The starting design was a 77-residue minibinder against a bacterial protein, the Activator of Hsp90 ATPase homologue 1/2-like C-terminal domain-containing protein.

Target: MNATNTTTANREIRTTRSFDAPRDLVFRMWTEPEHIVHWWGPRGFTNTFETMDIRPGGVCKFVMHGPDGTDYPNLIVFLEVIRPEKLVYKHGSDKEDHPGDFHVTVLFMEQNGKTTLDMTMLFKTAEQRNETVEKYGAVEGLNQTMDRLVEYLAKQKKG

Starting design: MKLTKKQKEKLIRRLEAMAENPAAYGWPYPDDFMEQNFGDPSEEIAELFEYAQRKFRSLSKEERKEVLEEFKKLVLQ

This is the structural model for those sequences.
């Protein structure tokens, strides 16, 4: 096995989720702003998009509005967009060189009309990964986000 | 603790949101609520916030309602 997996495992959050929907539909939920606004973020969050440019080198700027009224500016820079199977992007705030910035790889795999989504979040350090998980509860927030996607997909599916 | 009226209101709104859904602010990038609203907060305020965040995540929905009222009393003192 290559050493890359060994050296980065403690800096990662990995999750796998299955969706009862074809891969092309699930991919569109991640790449079309009219869909993303409805499911992105833990329960209680809403979104306002400023720029949405889904291509290698493209930038997405948006604001997440928390349930307490706090706004969180967000910046995504896409590195790879391979429709309908793969996204790679850097996710951060609108500040350069933030220690909490992380890279995301999303793989979309279809079998029998259903999609398995494999998501890897790679943090700059193990300390940052552990703080995000342990102090802020990122795994629980991510699960809520995926549940919102499941619910939204149920409304979008063709029978 | 030494907070302005506006800071008390913001902290209470945040505590209410955390009690309703402890995972609401568990998104995988830094939460800058304290920086936005308090700048460089006292150790007492920072410790209260961190304790509340951990406490709500460990409690049932019913327990969170009771504990929320305790936190609100501390903030309003």
């Amino acid at each position: 096995m290559n050493a890359t997996n060994t050296t980065t495992a403690n800096r990662e959050i990995r999750t796998t989720r299955s969706f009862d929907a074809p891969r092309d539909l699930v991919f569109r939920m991640w790449t079309e702003p009219e869909h993303i606004v409805h499911w992105w973020g833990p329960r209680g969050f809403t979104n306002t998009f400023e720029t949405m440019d889904i291509r290698p080198g493209g930038v997405c700027k948006f604001v997440m509005h928390g349930p307490d009224g706090t706004d969180y500016p967000n910046l995504i820079v896409f590195l790879e967009v391979i429709r309908p199977e793969k996204l790679v992007y850097k996710h951060g705030s609108d500040k350069e060189d933030h220690p909490g910035d992380f890279h995301v790889t999303v793989l979309f795999m279809e079998q029998n009309g259903k999609t398995t989504l494999d998501m890897t979040m790679l943090f700059k350090t193990a300390e940052q990964r552990n703080e995000t998980v342990e102090k802020y509860g990122a795994v629980e927030g991510l699960n809520q986000t995926m549940d919102r996607l499941v619910e939204y997909l149920a409304k979008q599916k063709k029978g | 603790m030494k907070l302005t009226k506006k800071q008390k209101e913001k902290l209470i709104r945040r505590l209410e949101a955390m009690a309703e859904n402890p995972a609401a602010y568990g998104w995988p990038y830094p939460d800058d609520f304290m920086e936005q609203n308090f700048g460089d907060p006292s150790e007492e305020i920072a410790e209260l916030f961190e304790y509340a965040q951990r406490k709500f995540r460990s409690l049932s929905k019913e327990e969170r309602k009771e504990v929320l009222e305790e936190f609100k009393k501390l903030v309003l003192q």

Both the structures and the effects on binding came from computer prediction, with nothing measured at the bench.

The loop after the binder's first helix lay across a largely hydrophobic surface, with Y25 against target F45 and Y72, W27 against target W40 and M64, and P28 against target F102 and M121. Around it, helix 1 met target P67 and D68, helix 2 reached target T70 to Y72 and H98, and helix 3 leaned on target K135 and Y136.

The first variant was N21S+A24P. In the binder's loop, N21 had hydrogen-bonded to target Q144 and the R43 backbone, while A24 grazed the surface around target F45. The pair came out far behind in the prediction, with no reliable placement on the target. Serine may have been too short for those bonds, or proline too restrictive for the loop.

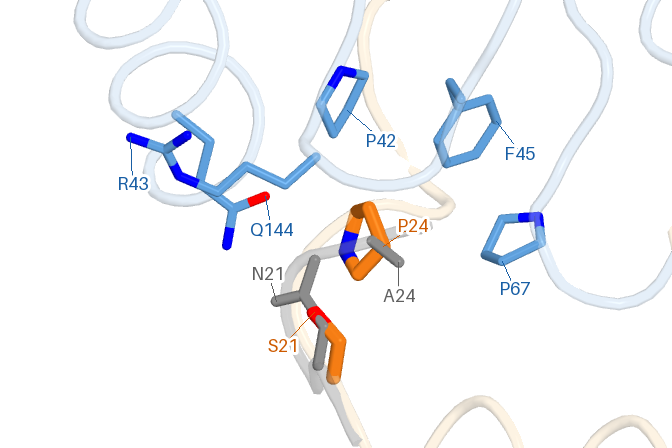
A24P and N21S near target R43, F45 and Q144, with old side chains gray, new ones orange and target residues blue. Dashes in these pictures mark polar contacts in a single prediction; the text counts only contacts that most of the models share.

A24P+L76N paired the same proline with a change in helix 4, where L76 had no lasting target contact. This was predicted to destabilize the complex relative to the start. Binder P24 lay against target Y136, G137, E140 and G141, and Y25 lost a hydrogen bond to target D68. Since N76 stayed clear of the interface, the rearranged loop was the likelier cause.

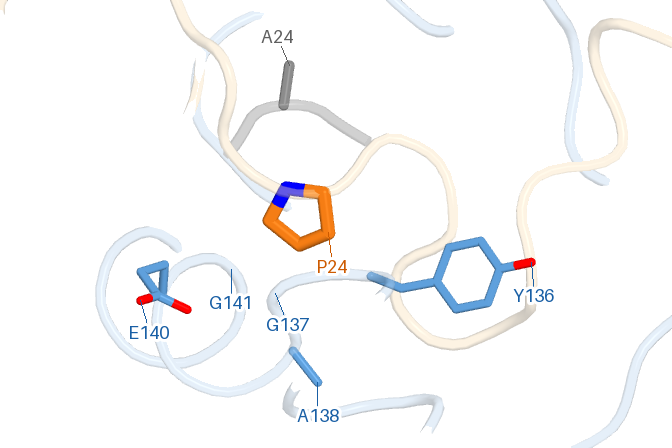
A24P near target Y136, E140 and G141, with the old binder laid onto the new pose.

P28H+R57Q replaced the loop proline touching target F102 and M121, and a helix 3 arginine salt-bridged to target E140. It came out ahead in the prediction and became the running best. The binder shifted: H28 settled against target P42, F45 and Y72, W27 entered the pocket lined by target F102, M121 and F123, and Q57 hydrogen-bonded to the target's Y136 backbone. Tryptophan plausibly filled that pocket better than proline, though neither change was tested alone.

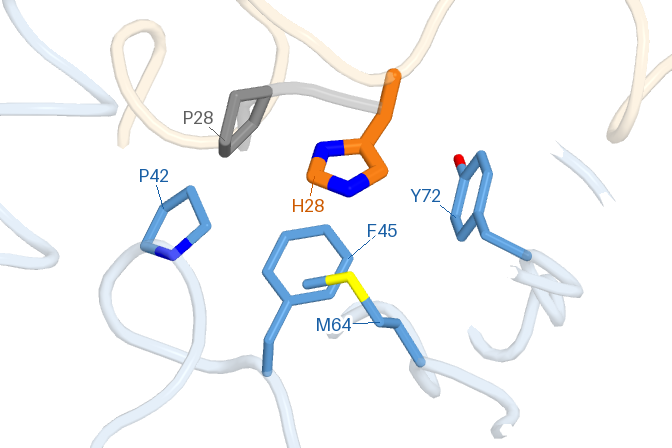
P28H near target P42, F45 and Y72, with the old binder laid onto the new pose.

Next came A24L+N37H. Binder A24 now rested on target F45, and N37 in helix 2 brushed target T70. The changes were predicted to be damaging. L24 reached target G44, F45 and P67, and H37 hydrogen-bonded to target T70, but binder A17, A23 and Y25 each lost contact with a partner. The bulkier leucine may have displaced its neighbours.

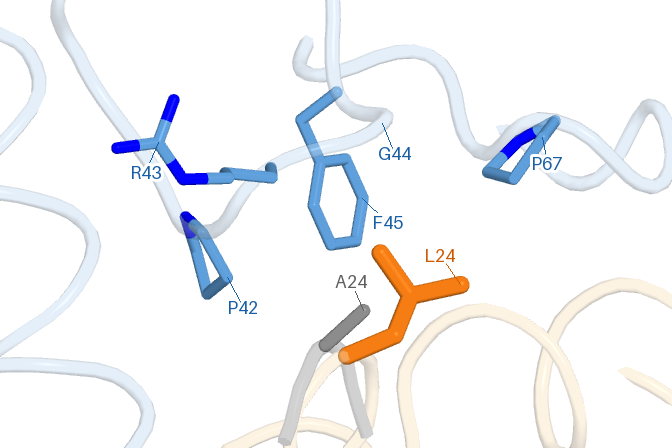
A24L beside target G44, F45 and P67.

W27K+H28P changed the binder's pocket tryptophan and the histidine lying against target F45 and Y72. The prediction put it far behind the running best. In a shifted pose, P28 met target Y136 and K27 only skimmed it. A charged lysine was probably a poor substitute for a large ring in a hydrophobic hollow.

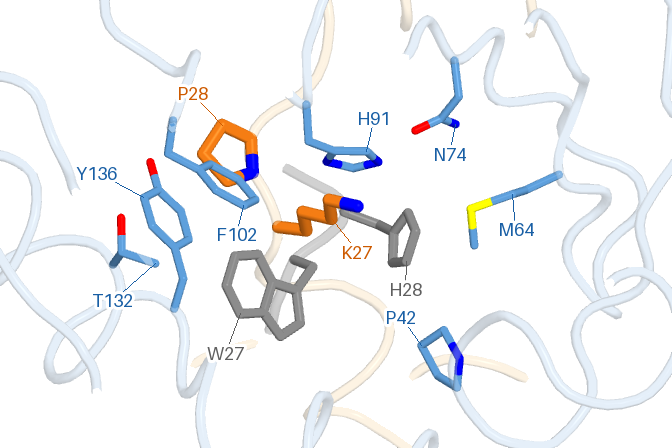
W27K and H28P with target M64, F102 and Y136.

In W27K+Y29Q, the pocket residue was replaced along with binder Y29, which had touched target Y136 and hydrogen-bonded to T132. This was predicted to destabilize the complex severely, and no dependable pose emerged. Losing both aromatic rings likely left the loop unanchored.

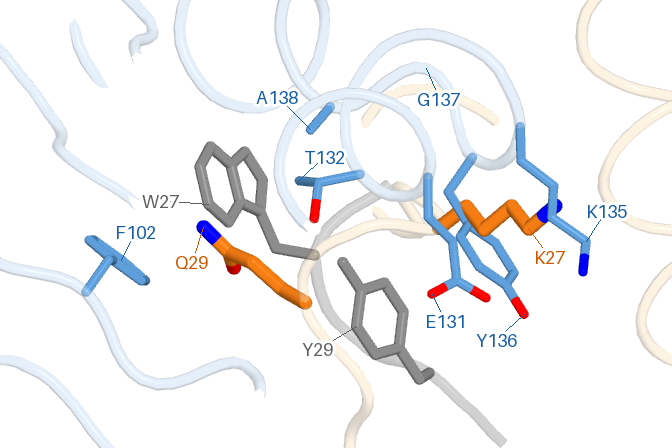
W27K and Y29Q laid onto the earlier design's pose, near target F102, T132 and Y136.

R14L+A24G+Q36K spanned helix 1, the loop and helix 2. R14 had contacted target D68 and Y72, A24 target F45, and Q36 target D71. The trio was predicted to be advantageous and was carried forward as the running best. L14 still lay against target D68, G24 made only glancing contacts, and K36 touched target P73 and formed a salt bridge with D94. The new charge pair or a more pliable loop could have helped, but their shares could not be separated.

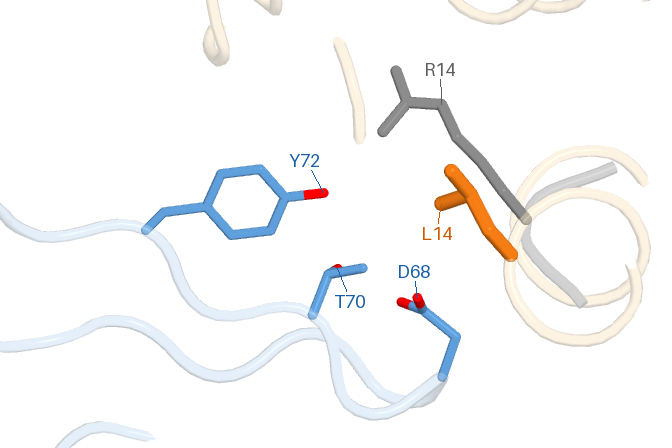
R14L beside target D68, T70 and Y72.

W27K+Y29A+D32Y altered the pocket tryptophan, the loop tyrosine now against target H98 and G100, and a helix 2 aspartate also touching target H98. It fell far behind in the prediction. There was no trustworthy pose to inspect, though stripping the loop of two large rings was a plausible cause.

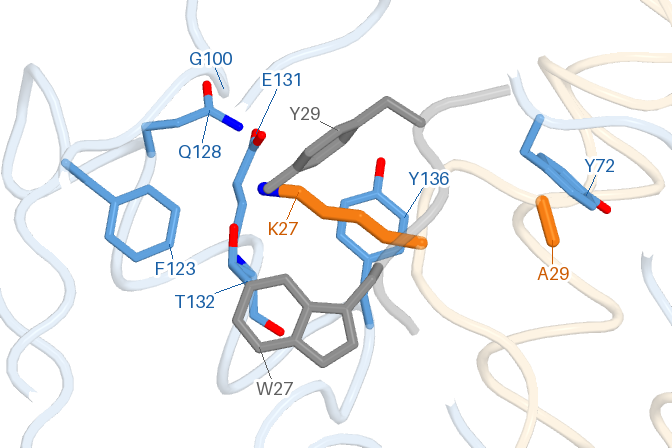
W27K and Y29A laid onto the earlier design's pose, near target G100, F123 and T132.

W27K+D32Y kept binder Y29 while changing the same residues at the target's pocket and H98. It too was predicted to be severely damaging, and the binder's position was again uncertain. Keeping Y29 was therefore not enough, and suspicion fell on W27K, now shared by four large losses.

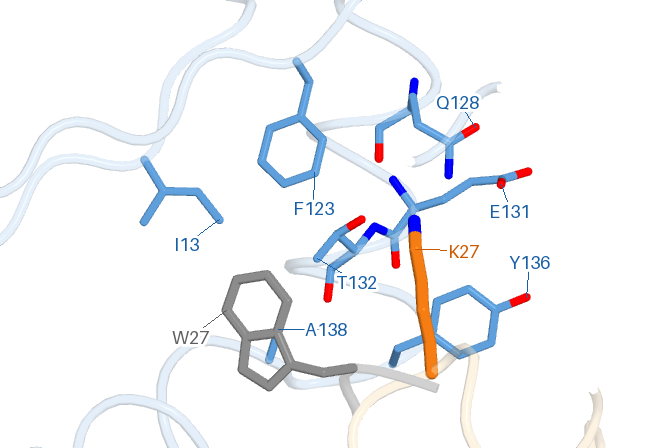
W27K laid onto the earlier design's pose, near target I13, F123 and A138.

L14R+G24A+H28F combined two reversions, at binder positions near target D68 and F45, with replacement of the histidine touching target F45, M64 and Y72. The variant came out far behind in the prediction. The pose moved, and F28 took over target F102 and M121 from binder W27. A more hydrophobic residue at 28 may have competed with tryptophan for the pocket.

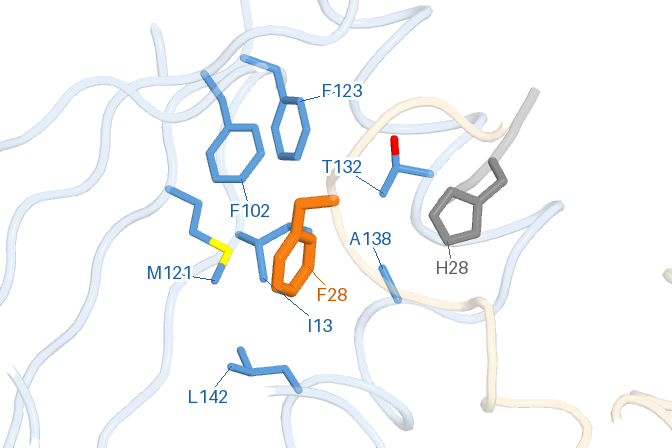
H28F near target F102, M121 and A138, with the old binder laid onto the new pose.

In G24A+F33L, the loop glycine had only skirted target P42 and F45, while F33 in helix 2 had covered target Y72, P73 and S93. Strong destabilization of the complex was predicted. A24 pressed more firmly on its neighbours in the target, but L33 kept only target Y72, and binder N37 and Q53 lost hydrogen bonds to the target backbone. Leucine seemed unable to span the surface that the flat ring had.

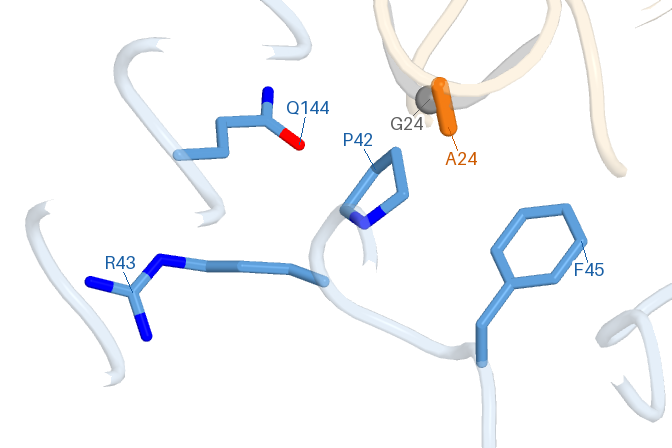
G24A beside target P42, F45 and Q144.

D31L+F33L+F49Y changed that same ring, along with binder D31, which hydrogen-bonded to target H98, and F49 in helix 3, which grazed target Y72. It trailed the running best in the prediction. L31 found no steady partner, L33 again held only target Y72, and Y49 remained marginal. A weaker grip by helix 2 was the likely cost.

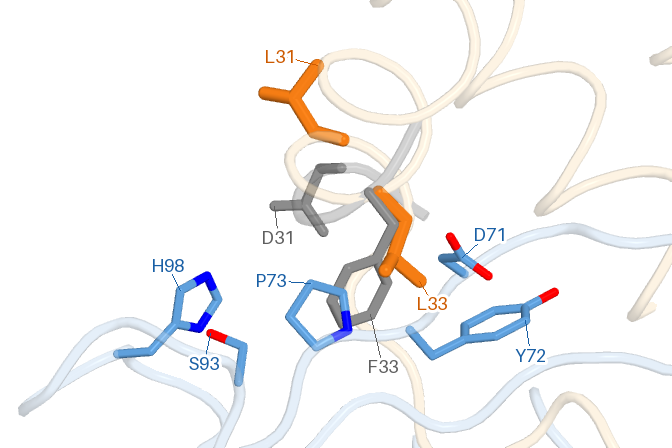
F33L and D31L with target Y72, P73, S93 and H98.

Y25T+H28M+Y29F lay wholly in the loop. Y25 had hydrogen-bonded to target D68, H28 had touched target F45, M64 and Y72, and Y29 had hydrogen-bonded to target Q128 and T132. Together the changes were predicted to be highly damaging, leaving no credible pose. Lost ring contacts and lost hydroxyl groups could both have mattered.

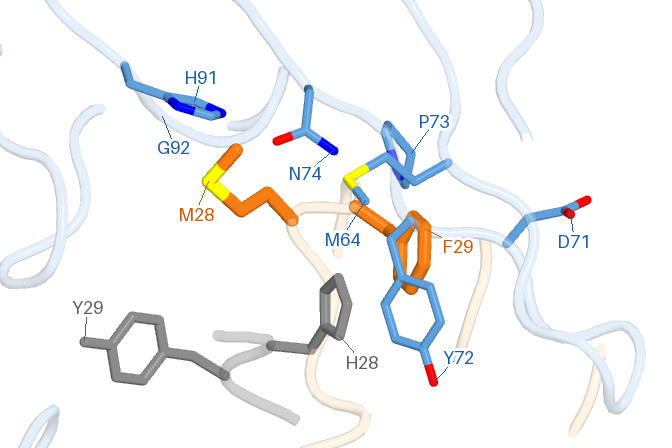
Y29F and H28M laid onto the earlier design's pose, near target M64, Y72 and H91.

With L14R+A23L+N37E, the residues replaced had rested on target D68, on E140, and on T70 and D71, respectively. This variant landed far behind in the prediction and could not be placed with confidence. Glutamate near the target's acidic D71, or crowding by leucine in the loop, might have been responsible.

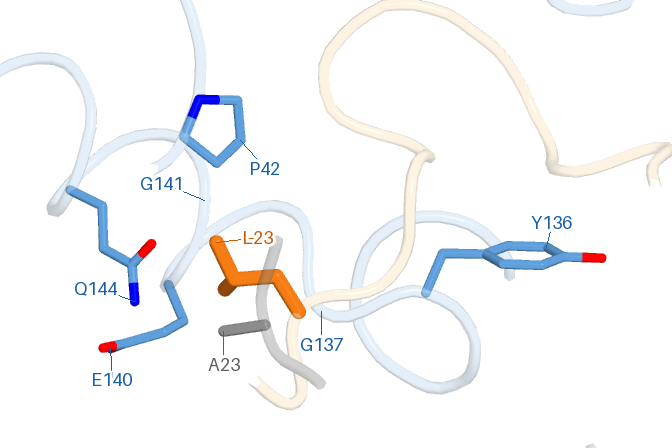
A23L with target Y136, E140 and Q144.

L14R+H28P restored two starting residues, removing the leucine on target D68 and the histidine on target F45, M64 and Y72. It was predicted to destabilize the complex. R14 gained a salt bridge to target D68, but the binder shifted, P28 returned to target F102, and W27 lost target F123. This supported the idea that histidine helped leave the pocket to tryptophan.

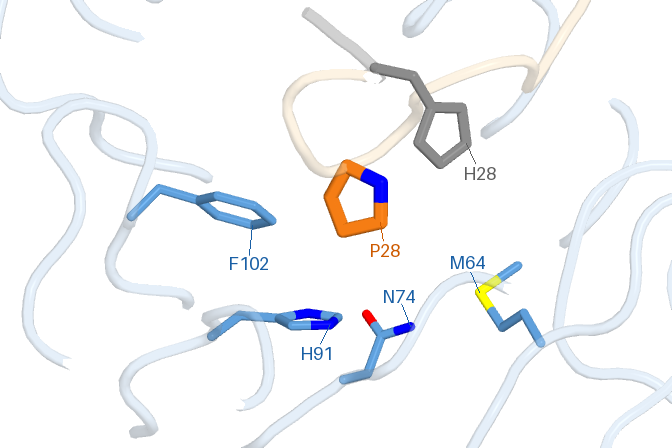
H28P near target M64, H91 and F102, with the old binder laid onto the new pose.

G24A+Y29P+D31E changed the lightly engaged loop glycine, the tyrosine on target H98 and G100, and the aspartate bonded to target H98. The prediction placed it far behind. In the altered pose, A24 touched target F45, P29 and E31 hardly reached the target, and W27 lost target F102, M121 and F123. Proline may have bent the loop away from the pocket.

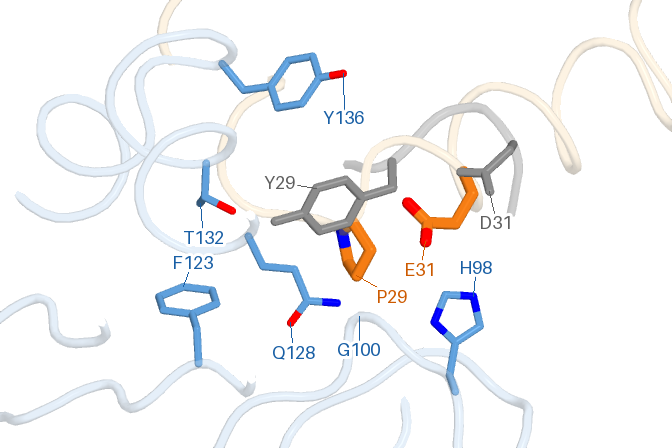
Y29P and D31E near target H98, G100 and T132.

L14R+D32Q exchanged binder residues lying against target D68 and H98, respectively. It was predicted to be very damaging. R14 again formed its salt bridge as the binder moved, Q32 turned up against target Y72, and W27 lost target F123 and T132. Every return to arginine at 14 had coincided with a shifted or uncertain pose, suggesting that its bonds favored a poorer arrangement.

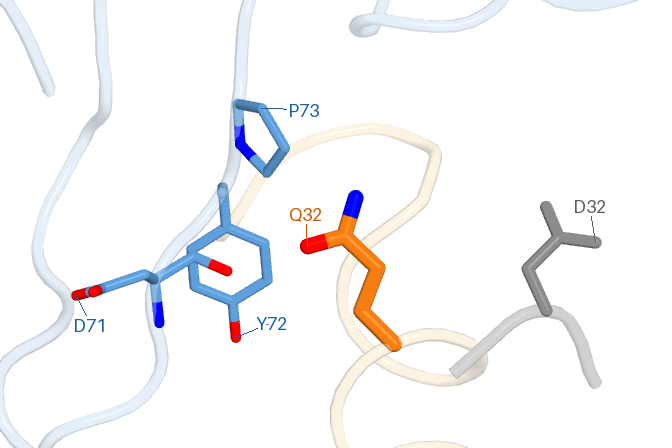
D32Q near target D71, Y72 and P73, with the old binder laid onto the new pose.

N21Y+R54D replaced the loop asparagine bonded to target R43 and Q144, and a helix 3 arginine against target K135. The pair was predicted to destabilize the complex greatly. Y21 lay on target R43, G44 and P67 without those hydrogen bonds, D54 made no lasting contact, and W27 lost much of its pocket as the pose changed. The asparagine's bonds may have kept the loop aligned.

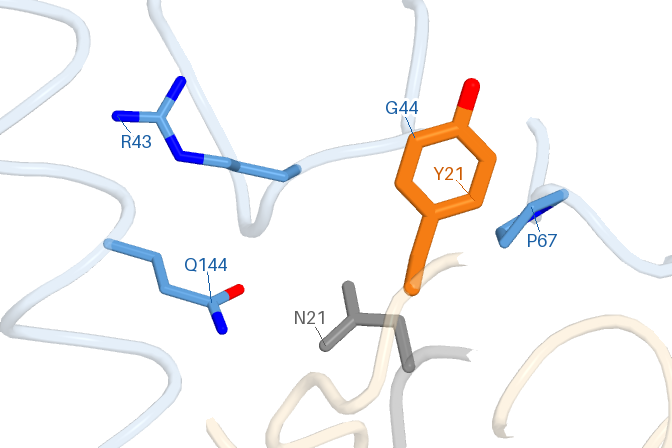
N21Y beside target R43, G44, P67 and Q144.

D32Y+R54Y placed tyrosines where the binder had touched target H98 and K135, respectively. It came out ahead in the prediction and became the running best. Y32 spread across target S93, K95 and H98 and hydrogen-bonded to D94, whereas Y54 only brushed target K135. The contacts pointed to Y32, whose ring and hydroxyl suited this polar patch, although it was not tested alone. Its earlier losses probably reflected the accompanying W27K.

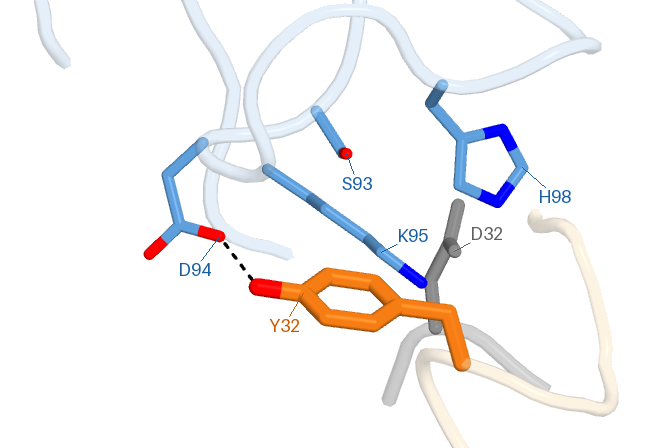
D32Y beside target S93, D94, K95 and H98.

That variant was the best overall. Carrying R14L+A24G+P28H+D32Y+Q36K+R54Y+R57Q, it finished far ahead of the start in the prediction, with a confidently modelled interface.

Final design: MKLTKKQKEKLIRLLEAMAENPAGYGWHYPDYFMEKNFGDPSEEIAELFEYAQYKFQSLSKEERKEVLEEFKKLVLQ

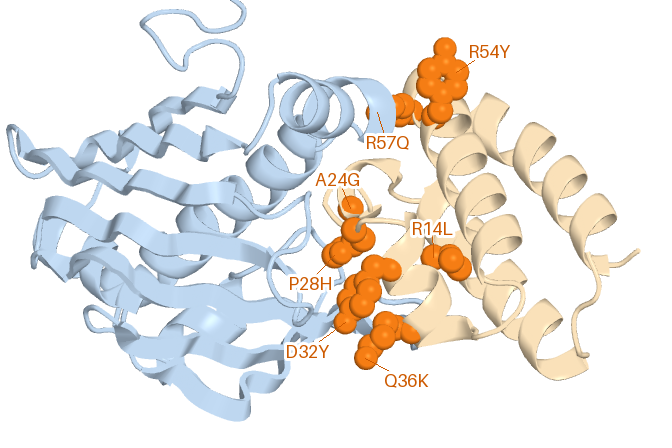
The whole final complex, with the target pale blue, the binder pale orange and side chains that differ from the start as orange spheres.

Against this target, the predictions favored a binder loop that seated a tryptophan at 27 among target F102, M121 and F123, with histidine at 28 beside it on target F45, M64 and Y72. The favored loop also had a hydrogen-bonding asparagine at 21, glycine at 24 and tyrosines at 25 and 29. Helix 2 fared best with aromatic rings, tyrosine at 32 for the polar patch around target D94 and phenylalanine at 33 for target Y72 and P73. Leucine at 14 and glutamines at 53 and 57, the latter two bonding to the target backbone, supported the flanks.

Because changes always came in groups, the cautions are inferences. The predictions disfavored lysine at binder position 27, arginine at 14, leucine at 33, anything larger than glycine at 24, and proline at 28 or 29. An added salt bridge or local contact did not pay when W27 lost its hold on the pocket.